# Side-chain substitutions in a minibinder against a DUF3124 domain-containing protein

A binder to an exposed β-sheet must cover nonpolar surface while compensating the polar groups that it takes away from water. The site considered here, on the DUF3124 domain-containing protein of Deinococcus sonorensis, posed this problem with strands and loops that mixed aromatic, aliphatic and charged side chains.

Target sequence: MPTPLQPADLSAQTLLAAPTRITVDAQPLEARASAWYGTAQGNPNPFIVSVRVQTLDGAPLPAGTQLVTAYLVRGTQASQGRFVLEQNRGPQAAMQEWVSRTRADRTAFPNGAQLQVVALLNTSQGRQLLRVSPDVTVTTPN

Starting 64-residue minibinder: ELSAFKIEDGFYYVLVPKGLKPTEEEIAGALEKKIDDLDDDVYDYYYVFEYEDDDGIYIYFLRR

Folding the sequences together gives this model.
Amino acid sequence: MPTPLQPADLSAQTLLAAPTRITVDAQPLEARASAWYGTAQGNPNPFIVSVRVQTLDGAPLPAGTQLVTAYLVRGTQASQGRFVLEQNRGPQAAMQEWVSRTRADRTAFPNGAQLQVVALLNTSQGRQLLRVSPDVTVTTPN
Amino acid sequence: ELSAFKIEDGFYYVLVPKGLKPTEEEIAGALEKKIDDLDDDVYDYYYVFEYEDDDGIYIYFLRR
Repeated sequence: MPTPLQPADLSAQTLLAAPTRITVDAQPLEARASAWYGTAQGNPNPFIVSVRVQTLDGAPLPAGTQLVTAYLVRGTQASQGRFVLEQNRGPQAAMQEWVSRTRADRTAFPNGAQLQVVALLNTSQGRQLLRVSPDVTVTTPN
Repeated sequence: ELSAFKIEDGFYYVLVPKGLKPTEEEIAGALEKKIDDLDDDVYDYYYVFEYEDDDGIYIYFLRR
């Protein structure tokens, strides 16, 4: 049974102020995210969030870049999840992806909802917030 | 039988039901059929991750 998303340890106001691009070891980084519900017929259908961090120029991600957590913001409500690193199978490590699977909560995150997603990264230059751009729409795959 | 689904623009998965052991070519074929059925402009993609639940194994792909 997947666990629910947890209340965020940062305010929505703080999270929404995060930059959509940061520079680590002279490499500009941006993030993308997707959010969707699983399509399994059984119960539970998890709420799935993918966060992808990449360099803008295709260079490898700077050493030590790791996702600590990511936050989901809707209005004034902020939540956070546990994300697991998934390996990029391409020829370069310019992008890494982390995935969270949590208990569905269609009241908090209905299909079609728009979310702001903010990554908390460990980097060689300390912990930094990186806001995903564009905003994320919750989908159900078809 | 394999089925493919679109999550959002450029993001898809293939569901491999329990007990099936398809080849990579069969998985790619299912994905490409879905892309073609939707008339999506996707010409290259790469594997991202997979997970398994009671329905089977979900294999995820992103447009390159």

All structures and outcomes were computational predictions, untested by experiment. Each design was made from, and compared with, the best so far, termed the baseline.

## L62V

Leu62, on the binder's fourth strand, grazed target Arg52. Once valine was adopted, predicted binding was looser. No reliable pose emerged; the shorter side chain may have covered the target less well.

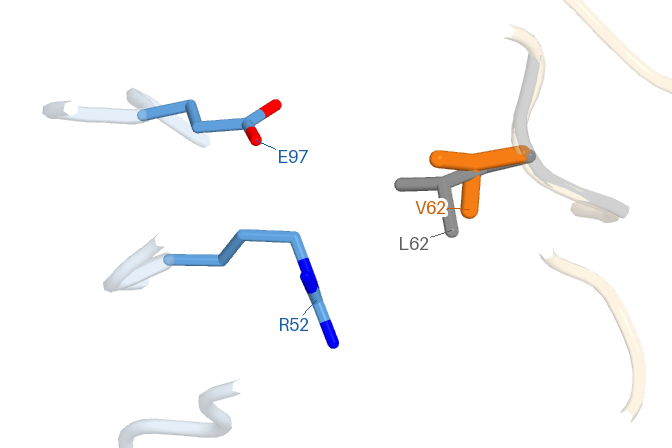
L62V near target Arg52 and Glu97, with the old side chain gray, the new one orange and target residues blue. Throughout, dashed lines are the polar contacts of just the one model drawn; only those that persist from model to model count as bonds in the text.

## F49I

Isoleucine replaced Phe49, a third-strand residue lying against target Glu86, Glu97 and Val99. The computed verdict was an impaired binder. Its placement was uncertain, suggesting that the flat ring had helped to seat it.

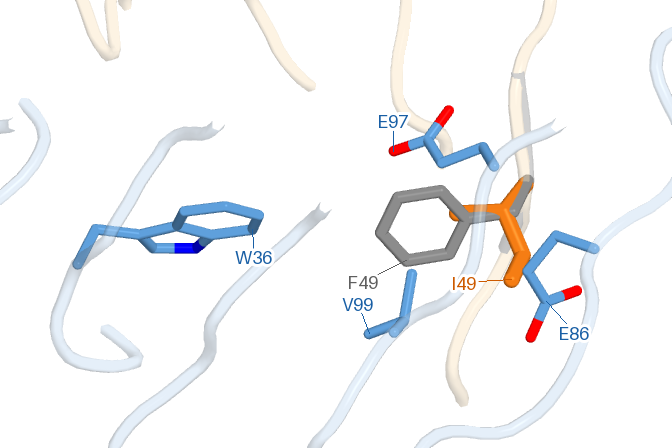
F49I with target Trp36, Glu86, Glu97 and Val99.

## Y13L

Through Y13L, the binder's second strand lost a ring that rested on target Pro141, and predicted affinity fell. The complex could not be modelled with confidence. Aromatic faces stack well on proline, which leucine probably could not imitate.

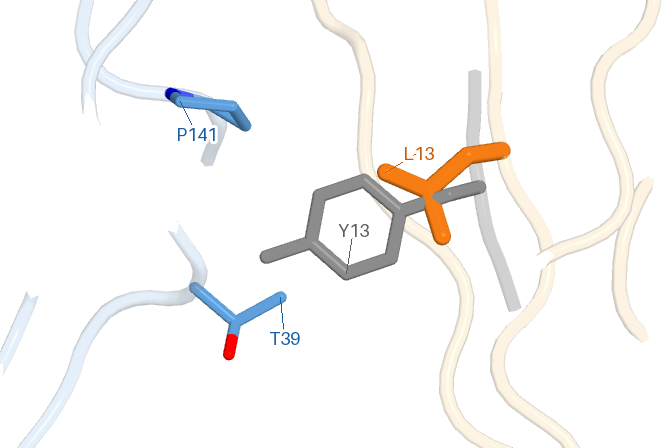
Y13L beside target Thr39 and Pro141.

## F11L

Phe11, on the same binder strand, covered target Ser34 and Trp36. With leucine in its place, the binder was expected to hold more loosely. No dependable arrangement was found, perhaps because the tryptophan needed a broad aromatic partner.

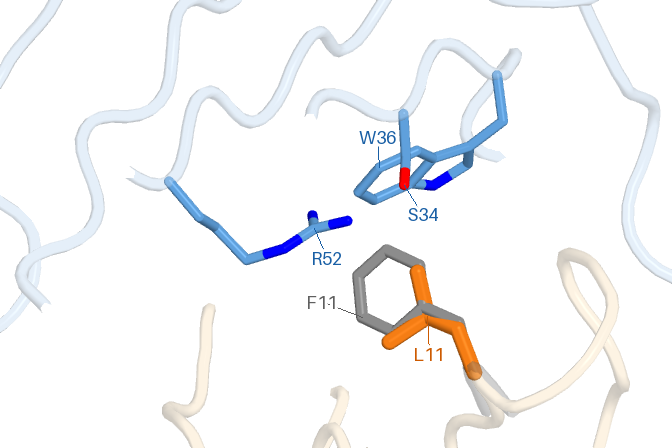
F11L with target Ser34, Trp36 and Arg52.

## Y47F

This mutation removed the hydroxyl from third-strand Tyr47, which leaned on target Arg89. The prediction was an improved binder, and Y47F entered the baseline. Phenylalanine kept the same partner, so the contacts did not explain the gain; a lower cost of shedding water was one possibility.

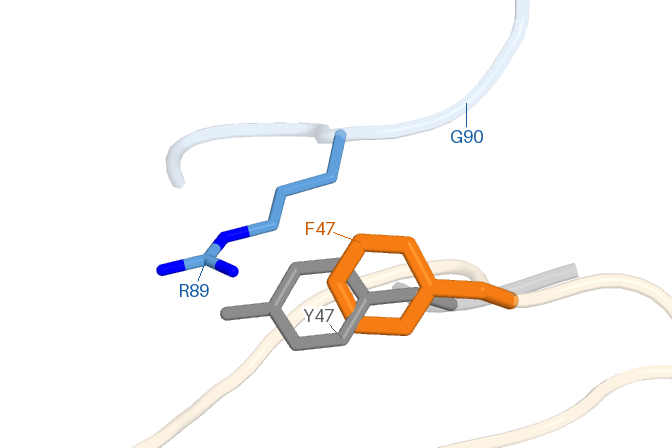
Y47F beside target Arg89 and Gly90.

## E24D

The binder's helix was modified through E24D, at a glutamate with no stable target contact, and computed affinity fell. Aspartate found no partner either. Its weaker tendency to form helix may have been responsible.

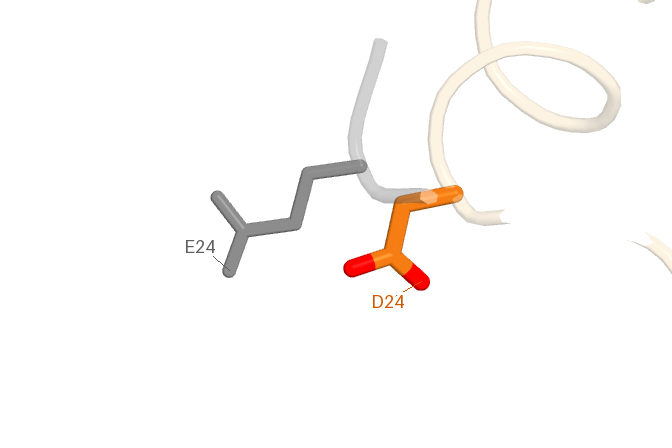
E24D, with no target residue close enough to draw.

## I7L

Ile7, on the binder's first strand, touched target Trp36 and Pro141 and made a backbone hydrogen bond to target Thr139. Once it became leucine, modelled binding was far looser. No convincing pose remained. Because these residues are isomers, shape or strand preference presumably mattered more than hydrophobicity.

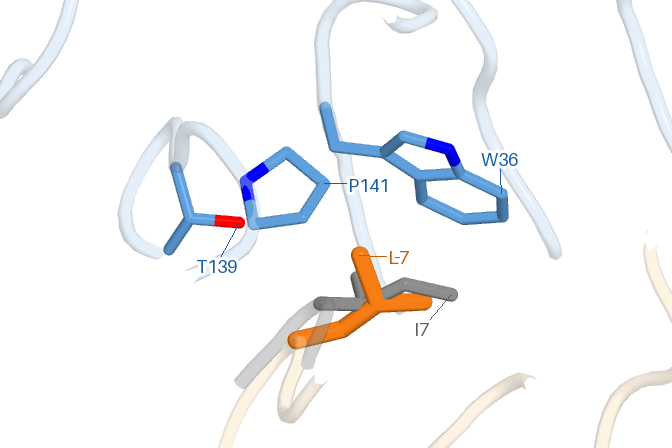
I7L among target Trp36, Thr139 and Pro141.

## F49L

Leucine was tried at binder Phe49, still set against target Glu86, Glu97 and Val99. The predicted verdict was a severely impaired binder. Leucine reached only Glu86, and binder Asp55 parted from target Ala40. An aliphatic side chain apparently could not span the surface that the ring had covered.

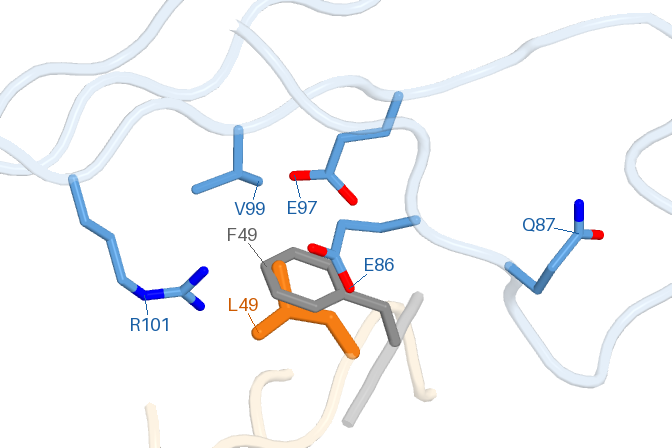
F49L with target Glu86, Gln87, Glu97, Val99 and Arg101.

## F5L

Through F5L, the first strand gave up a ring that contacted the target's terminal Asn142, and expected affinity declined. Leucine touched target Pro141 as well as Asn142, so no missing contact accounted for the decline.

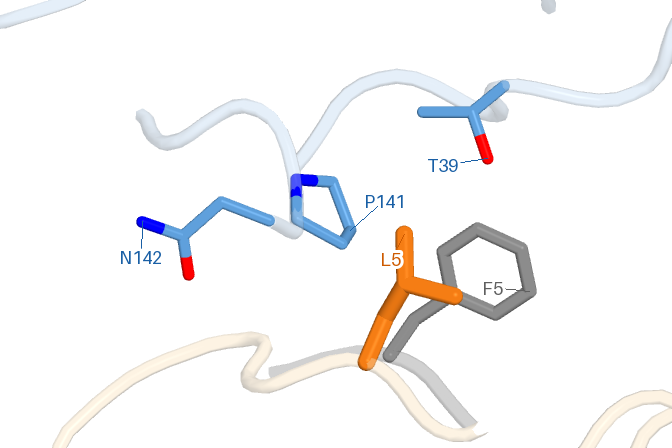
F5L near target Thr39, Pro141 and Asn142.

## Y13M

In this baseline, binder Tyr13 hydrogen-bonded to target Thr39 while resting on Pro141. Once methionine was substituted, predicted binding was much looser. It merely brushed Thr39, and binder Asp55 lost contact with target Ala40. Together with Y13L, this suggested a need for tyrosine's ring, its hydroxyl, or both.

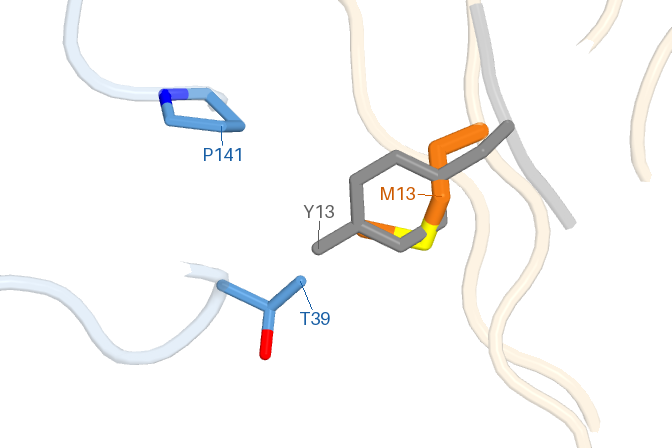
Y13M beside target Thr39 and Pro141.

## E8R

This design reversed the charge of first-strand Glu8, which hydrogen-bonded to target Ser34. The computed result was a greatly impaired binder. No trustworthy pose was obtained, although loss of that bond and repulsion from nearby target Arg52 were plausible causes.

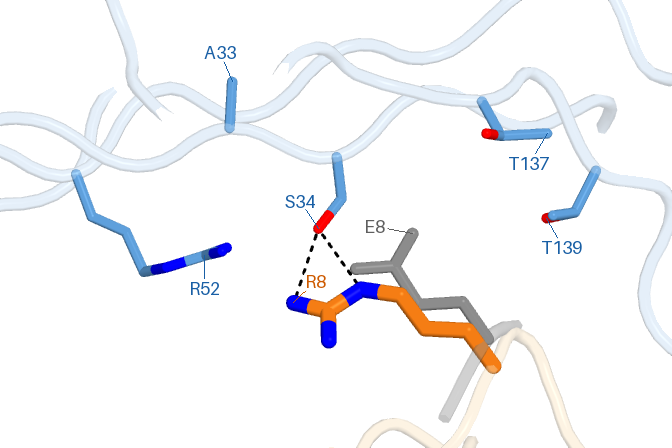
E8R with target Ala33, Ser34, Arg52, Thr137 and Thr139.

## Y45R

A binder loop was modified through Y45R, at a tyrosine without a persistent target contact. Predicted affinity rose, and the mutation joined Y47F in the baseline.

Arginine made no lasting contact either, but the binder's third strand sat differently: Phe47 gained target Met95, while Phe49 gained target Asn88 and Met95 and left Val99. The benefit was probably indirect, arising from loop conformation or from added positive charge on an acidic binder.

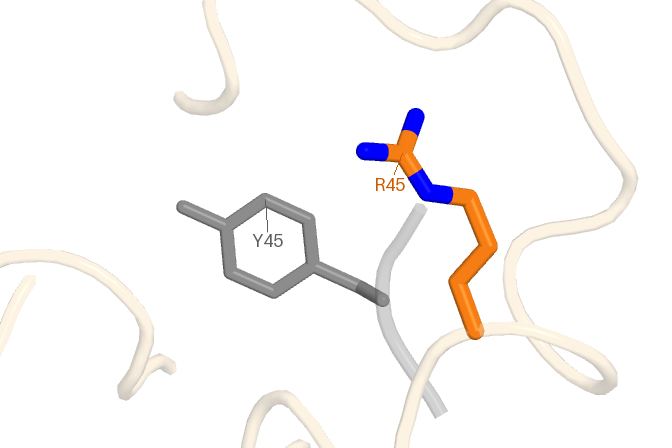
Y45R, with no target residue within drawing range.

## I7V

Binder Ile7 still engaged target Trp36, Pro141 and Thr139. Once it was shortened to valine, the modelled binder held less tightly.

Valine retained those contacts, and others appeared, including a salt bridge from binder Glu24 to target Arg89, although binder Phe5 lost target Asn142. The contacts gave no clear explanation. Valine keeps isoleucine's β-branch and leucine keeps its volume, so the position may have required both.

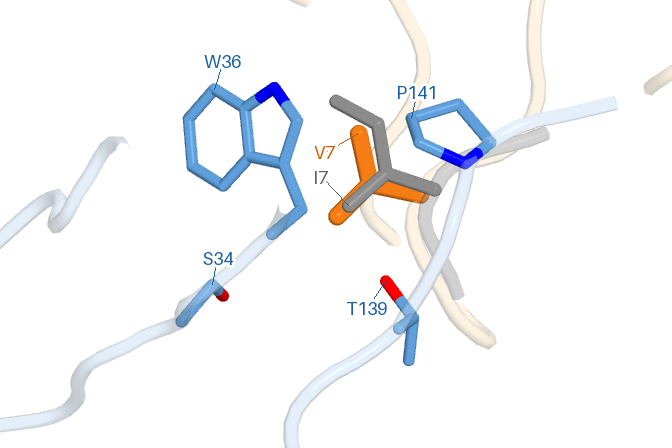
I7V among target Ser34, Trp36, Thr139 and Pro141.

## F49Y

A hydroxyl was added to binder Phe49, now against target Glu86, Asn88, Met95 and Glu97. The verdict was a large predicted impairment. The binder could not be placed reliably. The hydroxyl may have been crowded or poorly solvated, in a space that isoleucine and leucine seemed to underfill.

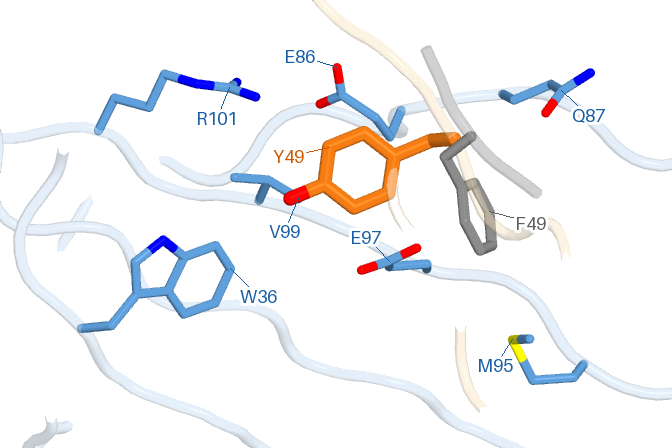
F49Y with target residues including Glu86, Met95, Glu97 and Val99.

## Y58L

Through Y58L, the fourth strand lost a tyrosine that only skimmed target Thr39, and computed affinity fell sharply. Leucine had no consistent partner. Binder Val48 also lost its backbone hydrogen bond with target Arg89, and binder Phe49 left target Met95, suggesting that the tyrosine had braced the binder's sheet.

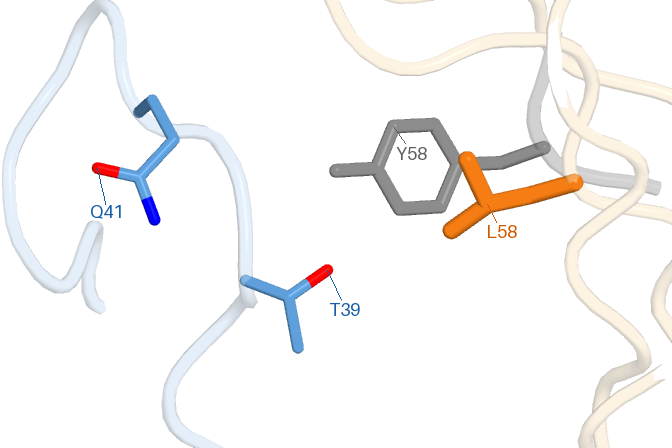
Y58L near target Thr39 and Gln41.

## Y60K

Tyr60, on the binder's fourth strand, lay against target Trp36. Once lysine was adopted, predicted binding was tighter, and Y60K was carried forward with Y47F and Y45R.

Lysine formed salt bridges with target Glu86 and Glu97, which probably outweighed both the lost ring and the like charge of nearby target Arg101. Elsewhere, binder Phe11 reached target Arg52, binder Glu24 paired with target Arg89, and the backbones of binder Glu50 and target Gln87 became hydrogen-bonded.

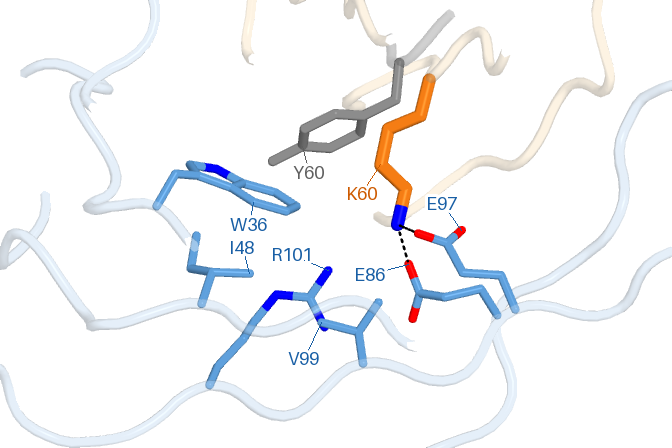
Y60K with target residues including Trp36, Glu86, Glu97 and Arg101.

## P22A

Alanine replaced Pro22, a binder loop residue with no regular target partner. The modelled outcome was a much poorer binder.

Alanine likewise stayed clear of the target. Binder Glu8 gained a salt bridge with target Arg52, but binder Phe11, Tyr13 and Glu24 lost target Arg52, Pro141 and Arg89, respectively. Proline's rigidity may have kept the adjoining helix and the sheet aligned.

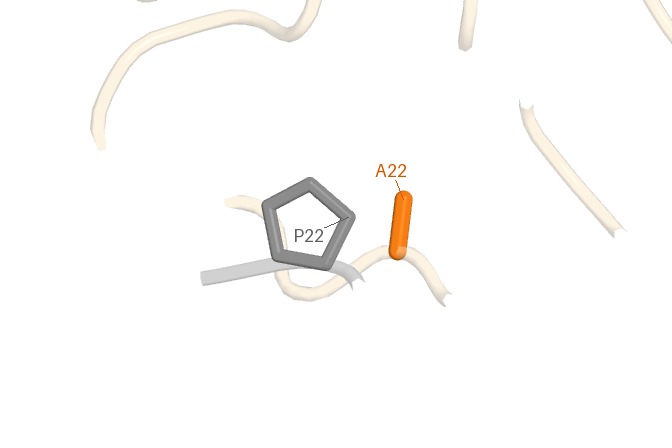
P22A, with no target residue near enough to show.

## I27Q

The binder's helix was altered through I27Q, at an isoleucine in marginal contact with target Arg89, and predicted affinity dropped steeply. No pose was well defined. A polar amide may have disturbed hydrophobic packing between the binder's own helix and sheet.

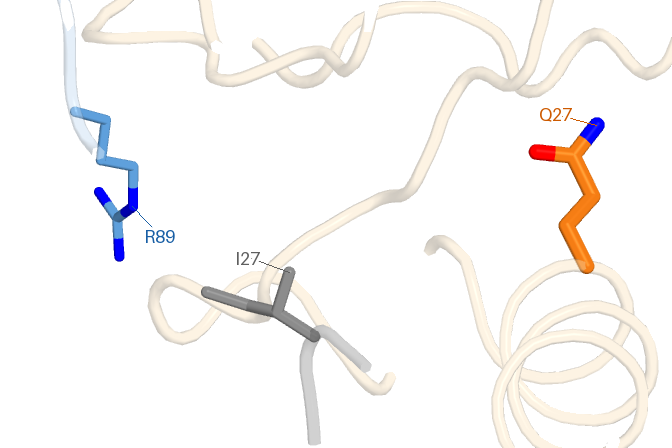
I27Q near target Arg89.

## The final design and the preferences of the site

The best design combined Y45R, Y47F and Y60K. It had a confidently modelled interface and was predicted to bind far better than the starting minibinder.

Final sequence: ELSAFKIEDGFYYVLVPKGLKPTEEEIAGALEKKIDDLDDDVYDRYFVFEYEDDDGIYIKFLRR

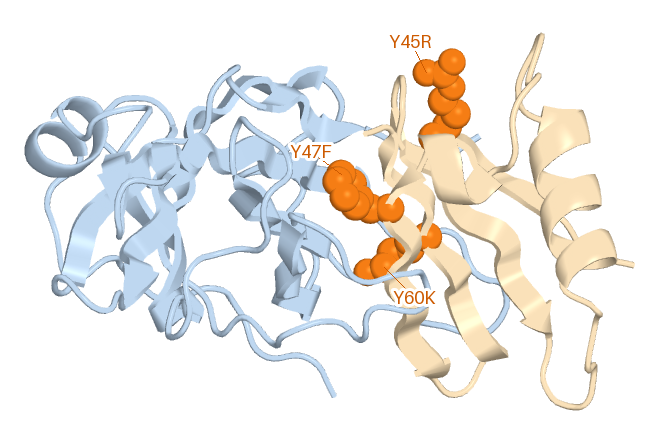
The final complex, with the target pale blue, the binder pale orange and the side chains changed by Y45R, Y47F and Y60K as orange spheres.

The predictions favored a binder that engaged two neighboring regions. Around target Ser34, Trp36 and Pro141, they preferred isoleucine at binder position 7, phenylalanine at 5 and 11, tyrosine at 13 and a hydrogen-bonding glutamate at 8. Around target Glu86, Met95 and Glu97, they preferred phenylalanine over tyrosine at binder positions 47 and 49, with lysine at 60 to complement the acids. Backbone hydrogen bonds secured both regions, joining binder Lys6, Val48 and Glu50 to target Asn142, Arg89 and Gln87, respectively.

Beyond these positions, the predictions favored arginine at binder position 45 and retention of Pro22, Glu24, Ile27, Tyr58 and Leu62, even where direct contact was slight. They argued against exchanging interfacial rings for aliphatic side chains, reshaping binder Ile7, adding a hydroxyl at position 49 or placing arginine at position 8.